Q: How can a small protein grip a surface where exposed aspartates lie beside a greasy patch and open backbone? That is the problem at this site on 7-cyano-7-deazaguanine synthase from Euryarchaeota.

The target: MKAVCLLSGGMDSSTLAYVAKDMGYHIHALHLNYGQRTEKKELQSATAIARSLSAEEFIPLDLGYFKAFGKSSLTDPAIDVDVFDENRPELPNTYVPFRNANLLSIATSFAESRDADAIFIGVQALDYSGYPDCRPAFIQAFQQVMDLGTADGTHIDLLTPFIGLTKTDILRKGLDLGVPYEHTWSCYQNEEKACGVCGSCHFRQKAFAELGLSDPIPYEE

The starting 64-residue minibinder: RKFFSKKQLERYKDFYLRHKDDMEKLKLLASSSPRLQAYVDDNGIEDTRESARRFFERVARGEV

Structure prediction before any mutation:
């Protein structure tokens, strides 16, 4: 069985690739750079994870056109990254509009070209929810787009193993599978020491703390 | 409506036969798939944990 894994080099996508391999898939890793602040560190991390996983291939692509669209702190350095606030009613400014639809469209083209049986994407509806492109209804709709938009006889499963899981659940699975979390990077803001205050850092630190473990990446003091 | 191709059903059968004693792995695949969730919803299967085992058993019997 062949699978395309969207591999950002973060905690979730790295765990996802290990889960996919454990399910019996040969992994074709796709790293999509969309102009984010931490793009260099993410590429380094994804490359290290693809190597540790013995992926069949690792293909980095540049989707820098997201910078031209603006409206996200991830792609516009003039917009400060939001500090995590569980009481904020609007989307965090780290939301990149319709990002997962763009990533899945490219992943579908790649999967069809490789005769892959599945695409794995590390979306989570629970502890991060605020991003409409991570919701179960969006994922179900995108599976239909893939079914209608690929050649006859093409049957690619869109798989989201983490959609109903917490960050702690994901971390527990990855530890059992031997994911080298020292090679992963989740911070939205910094590339040498994680900021510790963005939404991604918050949930990552919470997951390690809930398991009574130290996070192996360096944080700002 | 047609939920699965013959190729997909063969893959799900092979996955079940390899992992039939690993309920967590069966549940993880079943919960990962919007296609499996759509099948469960259309066929009125309400318990997703038991629906994972029931789905794979039906696939192995050629009843899907």
């Amino acid at each position: 069985m062949k699978a395309v894994c969207l591999l950002s080099g973060g905690m979730d996508s790295s765990t996802l690739a290990y889960v996919a391999k454990d399910m019996g898939y040969h992994i074709h890793a796709l790293h999509l750079n969309y102009g984010q602040r931490t793009e260099k560190k993410e590429l380094q991390s994804a490359t290290a994870i693809a190597r540790s996983l013995s992926a069949e291939e690792f293909i980095p692509l540049d989707l820098g056109y997201f910078k031209a669209f603006g409206k996200s702190s991830l792609t516009d350095p003039a917009i400060d990254v939001d500090v995590f606030d569980e009481n904020r009613p609007e989307l965090p400014n780290t939301y990149v509009p319709f990002r997962n639809a763009n990533l899945l469209s490219i992943a579908t083209s790649f999967a069809e070209s490789r005769d892959a049986d599945a695409i794995f994407i590390g979306v989570q509806a629970l502890d991060y929810s605020g991003y409409p492109d991570c919701r179960p209804a969006f994922i179900q709709a995108f599976q239909q787009v893939m079914d209608l938009g690929t050649a006859d006889g093409t049957h690619i499963d869109l798989l989201t193993p983490f959609i109903g899981l917490t960050k702690t659940d994901i971390l527990r699975k990855g530890l059992d599978l031997g994911v080298p979390y020292e090679h992963t990077w989740s911070c939205y803001q910094n590339e040498e020491k994680a900021c510790g205050v963005c939404g991604s850092c918050h949930f990552r630190q919470k997951a390690f703390a809930e398991l009574g473990l130290s996070d192996p990446i360096p944080y700002e003091e | 409506r047609k939920f699965f191709s013959k190729k997909q059903l063969e893959r799900y059968k092979d996955f079940y036969l390899r992992h039939k004693d690993d309920m967590e792995k069966l549940k993880l695949l079943a919960s990962s798939s919007p296609r499996l969730q759509a099948y469960v919803d259309d066929n009125g299967i309400e318990d997703t944990r038991e629906s994972a085992r029931r789905f794979f058993e039906r696939v192995a019997r050629g009843e899907v």

A: It must replace the water around polar groups while covering the nonpolar ones. Each trial changes the parent, the best binder so far, and is compared with it. All structures and outcomes here are computed predictions, untested by experiment.

Q: True or false: tyrosine 12 to asparagine, with serine 32 to glycine, would boost affinity.

A: False; predicted affinity drops sharply. In the parent, Tyr12 hydrogen-bonds to target Asp157, and Ser32 pairs backbones with target Thr160. The variant has no reliable placement, but asparagine may fall short and glycine may loosen the backbone.

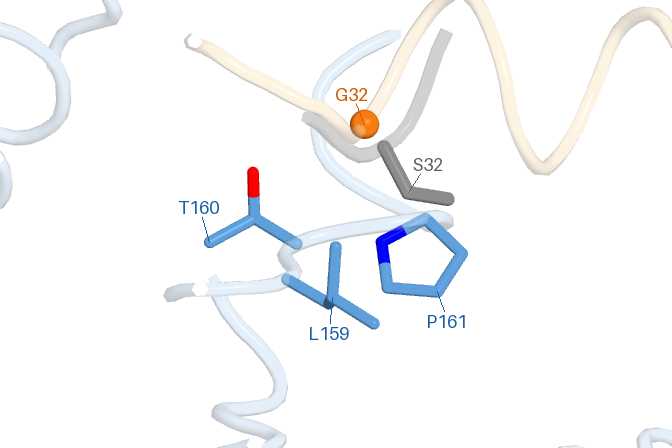
Serine 32 to glycine by target Leu159, Thr160 and Pro161, with the old side chain gray, the new orange and the target blue. These views use one predicted model apiece and draw its polar contacts as dashes; the text follows the consensus of the predictions, so the two can differ.

Q: Are arginine 11 to methionine, serine 32 to phenylalanine and serine 33 to arginine expected to increase affinity?

A: No; a large decrease is expected. Methionine cannot keep Arg11's salt bridges to target Asp117 and Asp157. The other changes may add crowding, though the bound arrangement is uncertain.

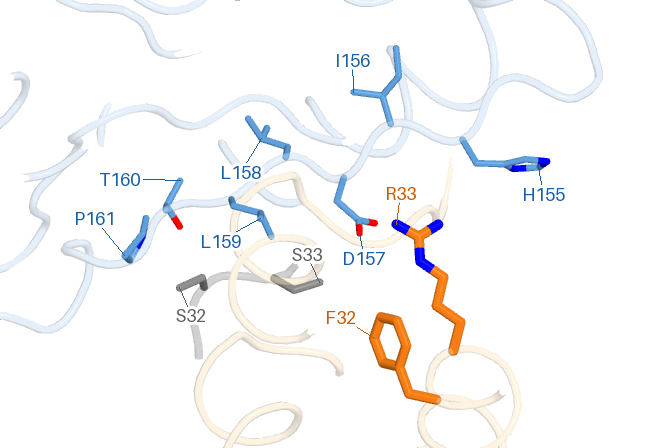
Serine 32 to phenylalanine and serine 33 to arginine, overlaid on the parent's pose by target His155 through Pro161.

Q: How would you describe the impact of phenylalanine 15 to tryptophan plus arginine 35 to tyrosine?

A: Negative, the prediction suggests. Phe15 rests against target Met23, and Arg35 pairs with target Asp147 and Asp157. Larger rings may fit poorly, but the variant cannot be placed with confidence.

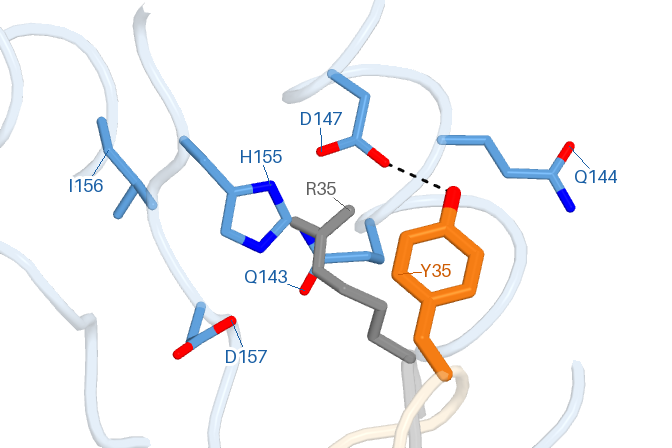
Arginine 35 to tyrosine near target Gln143, Asp147 and Asp157.

Q: Say whether proline 34 to alanine, with arginine 35 to glutamate, hurts or helps.

A: It helps predicted binding, and this becomes the parent. Ala34 keeps only target Gln140 of proline's packing partners. Glu35 hydrogen-bonds to target His155 but faces like charges where arginine had salt bridges. These contacts do not readily explain the gain.

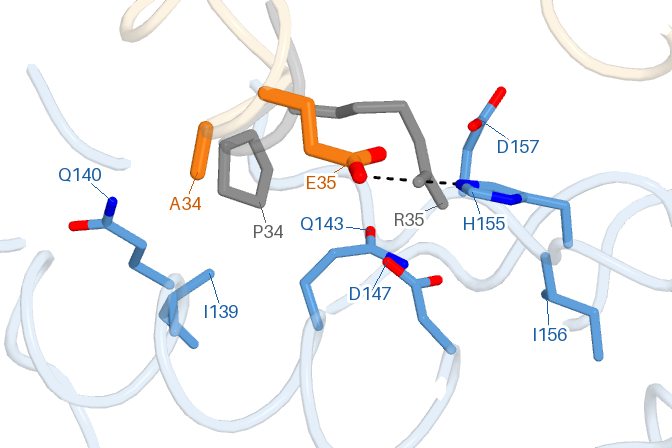
Proline 34 to alanine and arginine 35 to glutamate near target Gln140, Asp147 and His155.

Q: Classify histidine 19 to tyrosine, glutamate 35 to arginine and valine 40 to phenylalanine: affinity-enhancing, affinity-reducing or neutral?

A: Strongly affinity-enhancing, as modelled, and all three carry forward. Arg35 regains both salt bridges and bonds to the backbone of target Ile156. Tyr19 reaches the backbones of target Asp22 and Met23, where histidine reached only the latter. Neither residue at 40 makes lasting contact. Restored charge pairing plausibly contributes, though no change is isolated.

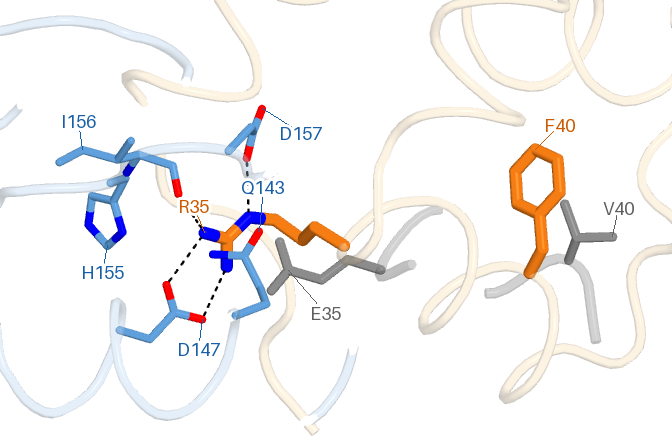
Glutamate 35 to arginine and valine 40 to phenylalanine, with target Asp147, Ile156 and Asp157.

Q: True or false: lysine 25 to histidine, leucine 29 to tyrosine and serine 32 to tryptophan would boost affinity.

A: False; computed affinity goes down. Trp32 spreads over the target's greasy patch and Tyr29 bonds to target Asp157, but Lys25's salt bridge to target Asp22 disappears. More contact need not mean a better fit.

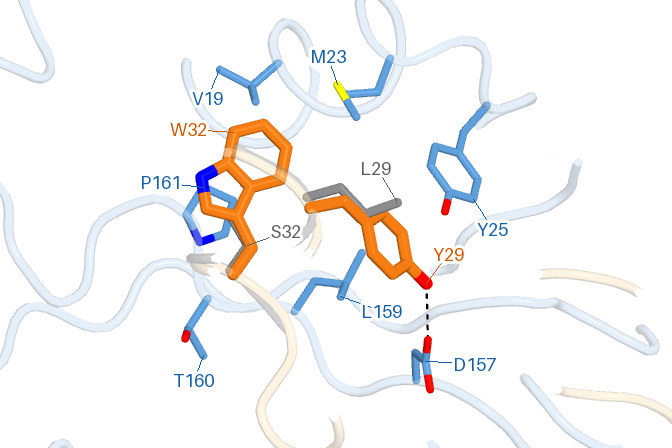
Serine 32 to tryptophan and leucine 29 to tyrosine by target Met23, Asp157 and Leu159.

Q: Is tyrosine 12 to phenylalanine, with phenylalanine 15 to leucine, expected to increase affinity?

A: No; a steep decrease is expected. Leu15 now rests on target Met1, but Phe12 lacks the hydroxyl that bonds to target Asp157, which may be the greater cost.

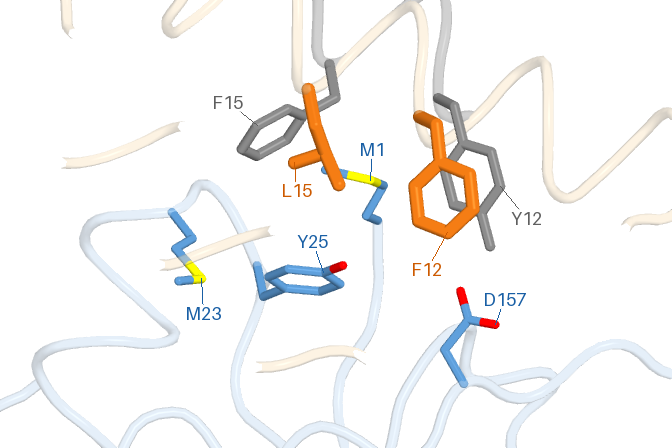
Tyrosine 12 to phenylalanine and phenylalanine 15 to leucine near target Met1, Met23 and Asp157.

Q: What is the impact of tyrosine 12 to phenylalanine with tyrosine 19 to methionine?

A: Very negative, by prediction. These first-helix positions lose their hydrogen bonds to target Asp157 and to the target backbone, although Met19 still touches target Met23. Nonpolar contact seems a poor substitute.

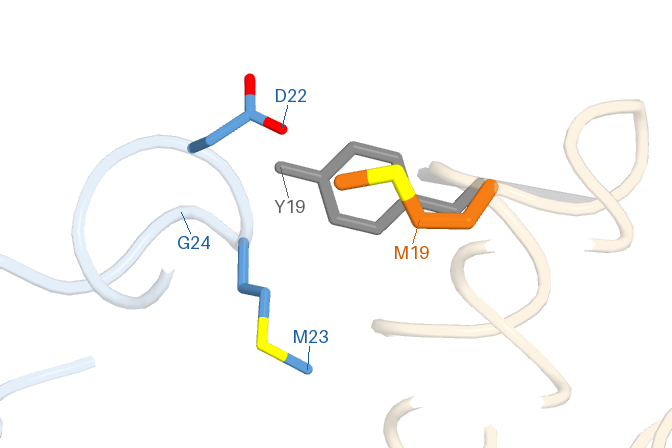
Tyrosine 19 to methionine beside target Asp22, Met23 and Gly24.

Q: Do lysine 25 to glutamine, alanine 34 to serine and arginine 35 to lysine hurt or help?

A: They hurt predicted binding badly. Gln25 trades the salt bridge to target Asp22 for a hydrogen bond, and Ser34 loses backbone pairing with target Leu158. Lys35 pairs with target Asp147 alone, perhaps because its tip cannot span two acids as arginine's does.

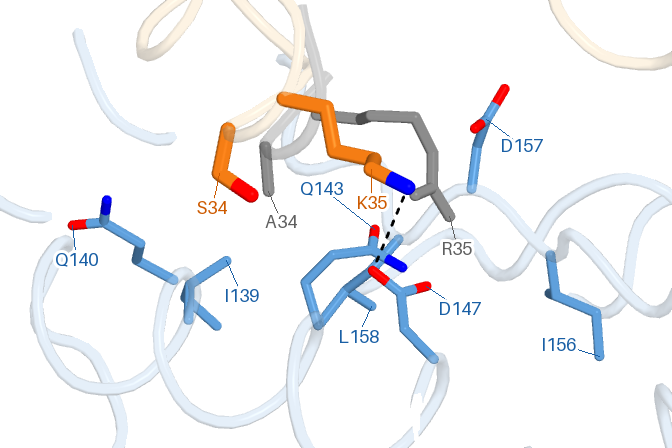
Alanine 34 to serine and arginine 35 to lysine near target Asp147, Asp157 and Leu158.

Q: Classify the variant with arginine 18 to serine, serine 32 to tryptophan and serine 33 to tyrosine.

A: Strongly affinity-reducing, as computed. Arg18 only grazes the target, while both serines lie along target Leu158 through Pro161. Large rings may obstruct that approach, but no dependable pose emerges.

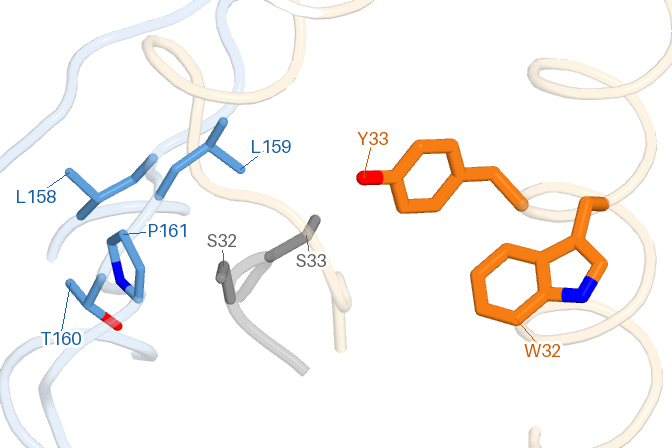
Serine 32 to tryptophan and serine 33 to tyrosine, overlaid on the parent's pose by target Leu158 through Pro161.

Q: True or false: phenylalanine 15 to isoleucine plus alanine 34 to threonine would boost affinity.

A: False; modelled affinity falls steeply. Ile15 meets target Met1, but Thr34 loses the backbone bond to target Leu158, and neighbouring Arg35 releases target Ile156. Threonine's branching may sit awkwardly in the third helix.

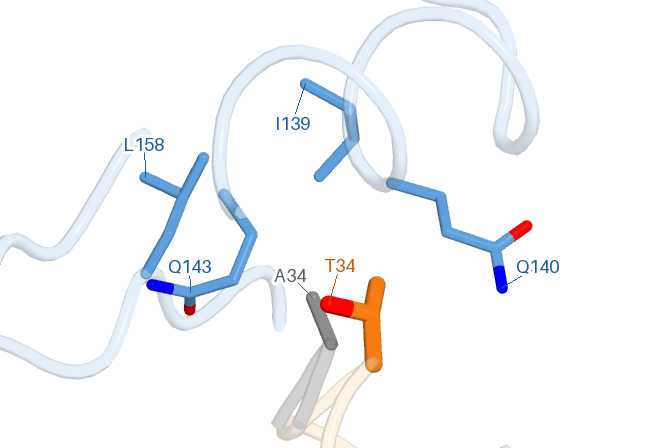
Alanine 34 to threonine near target Gln140, Gln143 and Leu158.

Q: Are tyrosine 19 to glutamate and serine 32 to glutamate expected to increase affinity?

A: No; a large decrease is expected. Both parent residues bond to target backbone. The variant's placement is unclear, but added negative charge probably suits neither target Asp22 nor the greasy patch.

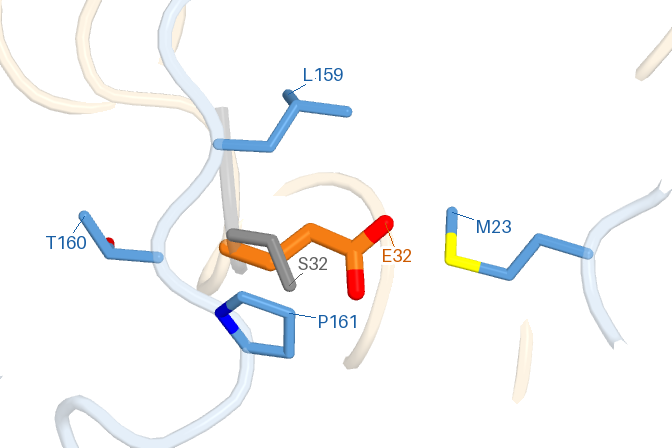
Serine 32 to glutamate by target Met23, Leu159, Thr160 and Pro161.

Q: How would you describe the impact of tyrosine 19 to histidine with leucine 29 to phenylalanine?

A: Negligible, by prediction, so the parent stays. His19 keeps the bond to target Met23 but not Asp22, while Phe29 covers target Met23 and Leu159 as leucine does. The effects may be small or may cancel.

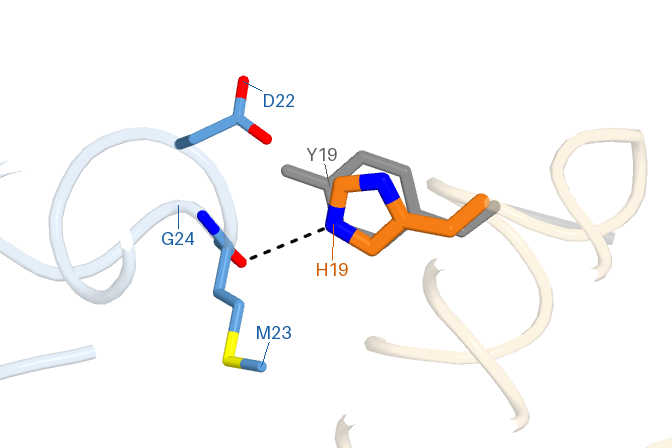
Tyrosine 19 to histidine beside target Asp22, Met23 and Gly24.

Q: Say whether phenylalanine 15 to isoleucine, alanine 34 to glutamine and arginine 35 to valine hurt or help.

A: They greatly hurt modelled binding. Ile15 touches target Met1, and Gln34 keeps its backbone pairing and adds a bond to target Thr160. Val35, however, forfeits both salt bridges, a plausible cost.

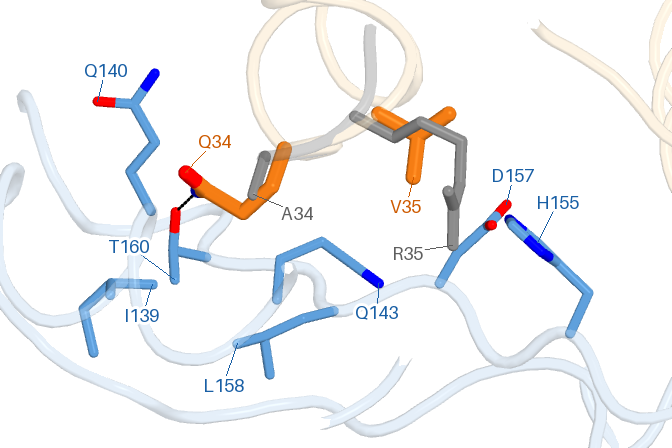
Alanine 34 to glutamine and arginine 35 to valine near target Gln143, Asp157 and Thr160.

Q: Classify glutamine 8 to valine with leucine 29 to phenylalanine.

A: Predicted to be affinity-enhancing, making it the new parent. Val8 stays against target His155 but gives up a bond to target Asp157, and Phe29 rests on target Leu159. Binder Ser5 gains a bond to that histidine, and binder Tyr12 settles against that aspartate, so the first helix may seat better.

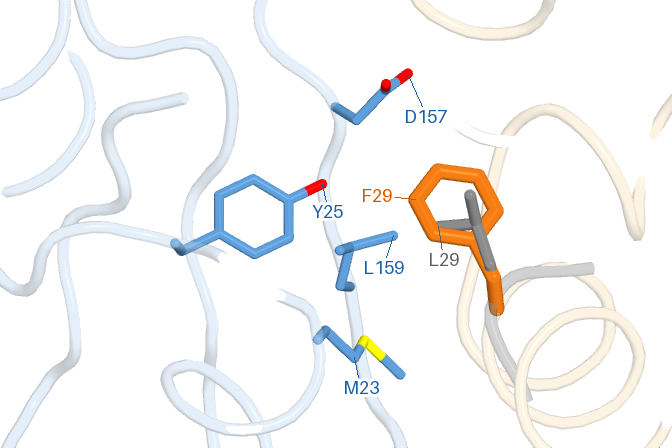
Leucine 29 to phenylalanine near target Met23, Tyr25 and Leu159.

Q: True or false: arginine 35 to serine plus aspartate 41 to threonine would boost affinity.

A: False; predicted affinity goes down. Ser35 hydrogen-bonds to target Gln143 and His155, probably a poor exchange for the salt bridges, and Thr41 loses aspartate's bond to target Gln140.

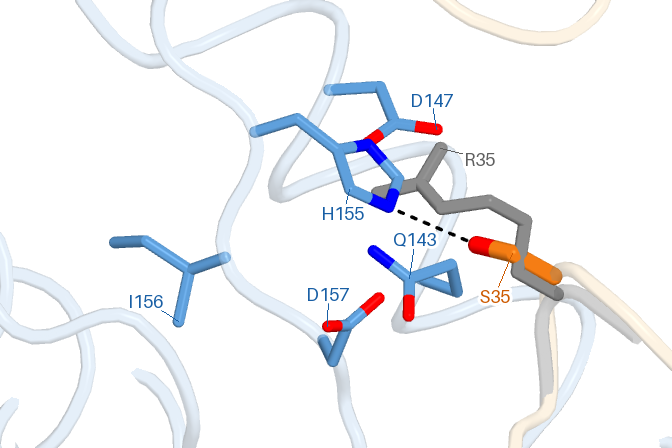
Arginine 35 to serine near target Gln143, Asp147, His155 and Asp157.

Q: Is valine 8 to isoleucine, with aspartate 41 to alanine, expected to increase affinity?

A: No; essentially no change is expected. Ile8 leans on target His155 as valine does. Ala41 drops the bond to target Gln140, which therefore looks dispensable here.

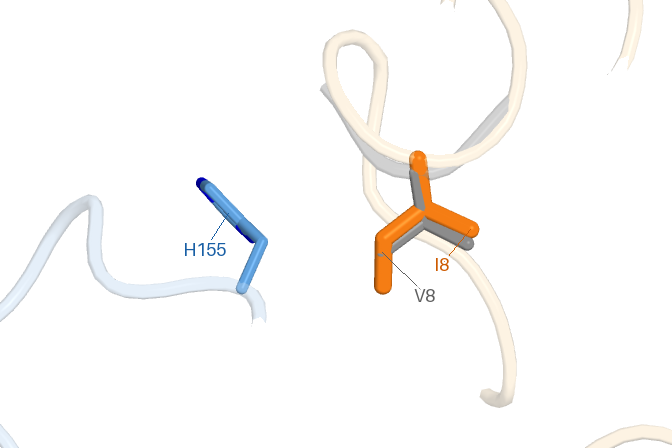
Valine 8 to isoleucine beside target His155.

Q: Which design comes out best overall?

A: The one with Val8, Tyr19, Phe29, Ala34 and Phe40, predicted to bind far better than the start: RKFFSKKVLERYKDFYLRYKDDMEKLKLFASSSARLQAYFDDNGIEDTRESARRFFERVARGEV

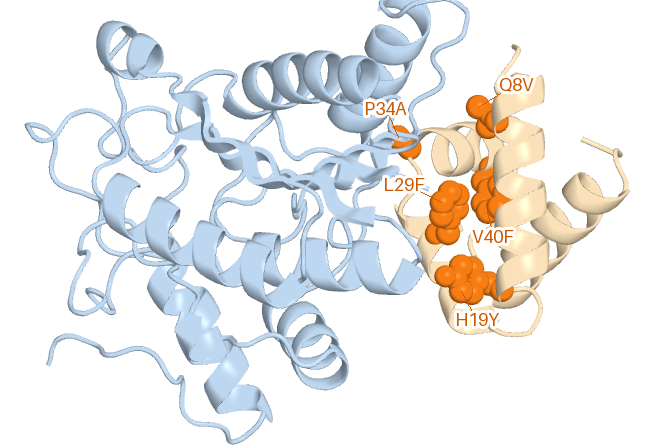
The final complex, target pale blue and binder pale orange, with side chains that differ from the start as orange spheres.

Q: What does this target want from a binder?

A: The predictions favor partners for the target's aspartates: binder Arg11 for Asp117 and Asp157, binder Arg35 for Asp147 and Asp157, and binder Lys25 for Asp22. They also favor hydrogen-bonding rings at binder positions 12 and 19, and nonpolar side chains at 8, 28 and 29 against target His155, Met23 and Leu159. Small residues at 32 and 34 suit backbone pairing with target Thr160 and Leu158.

They generally disfavor bulk at binder positions 32 and 33, losing Tyr12's hydroxyl, and replacing Phe15 or Arg35, although Glu35 appears in one improved variant alongside Ala34. Because every trial combines changes, these preferences remain inferences.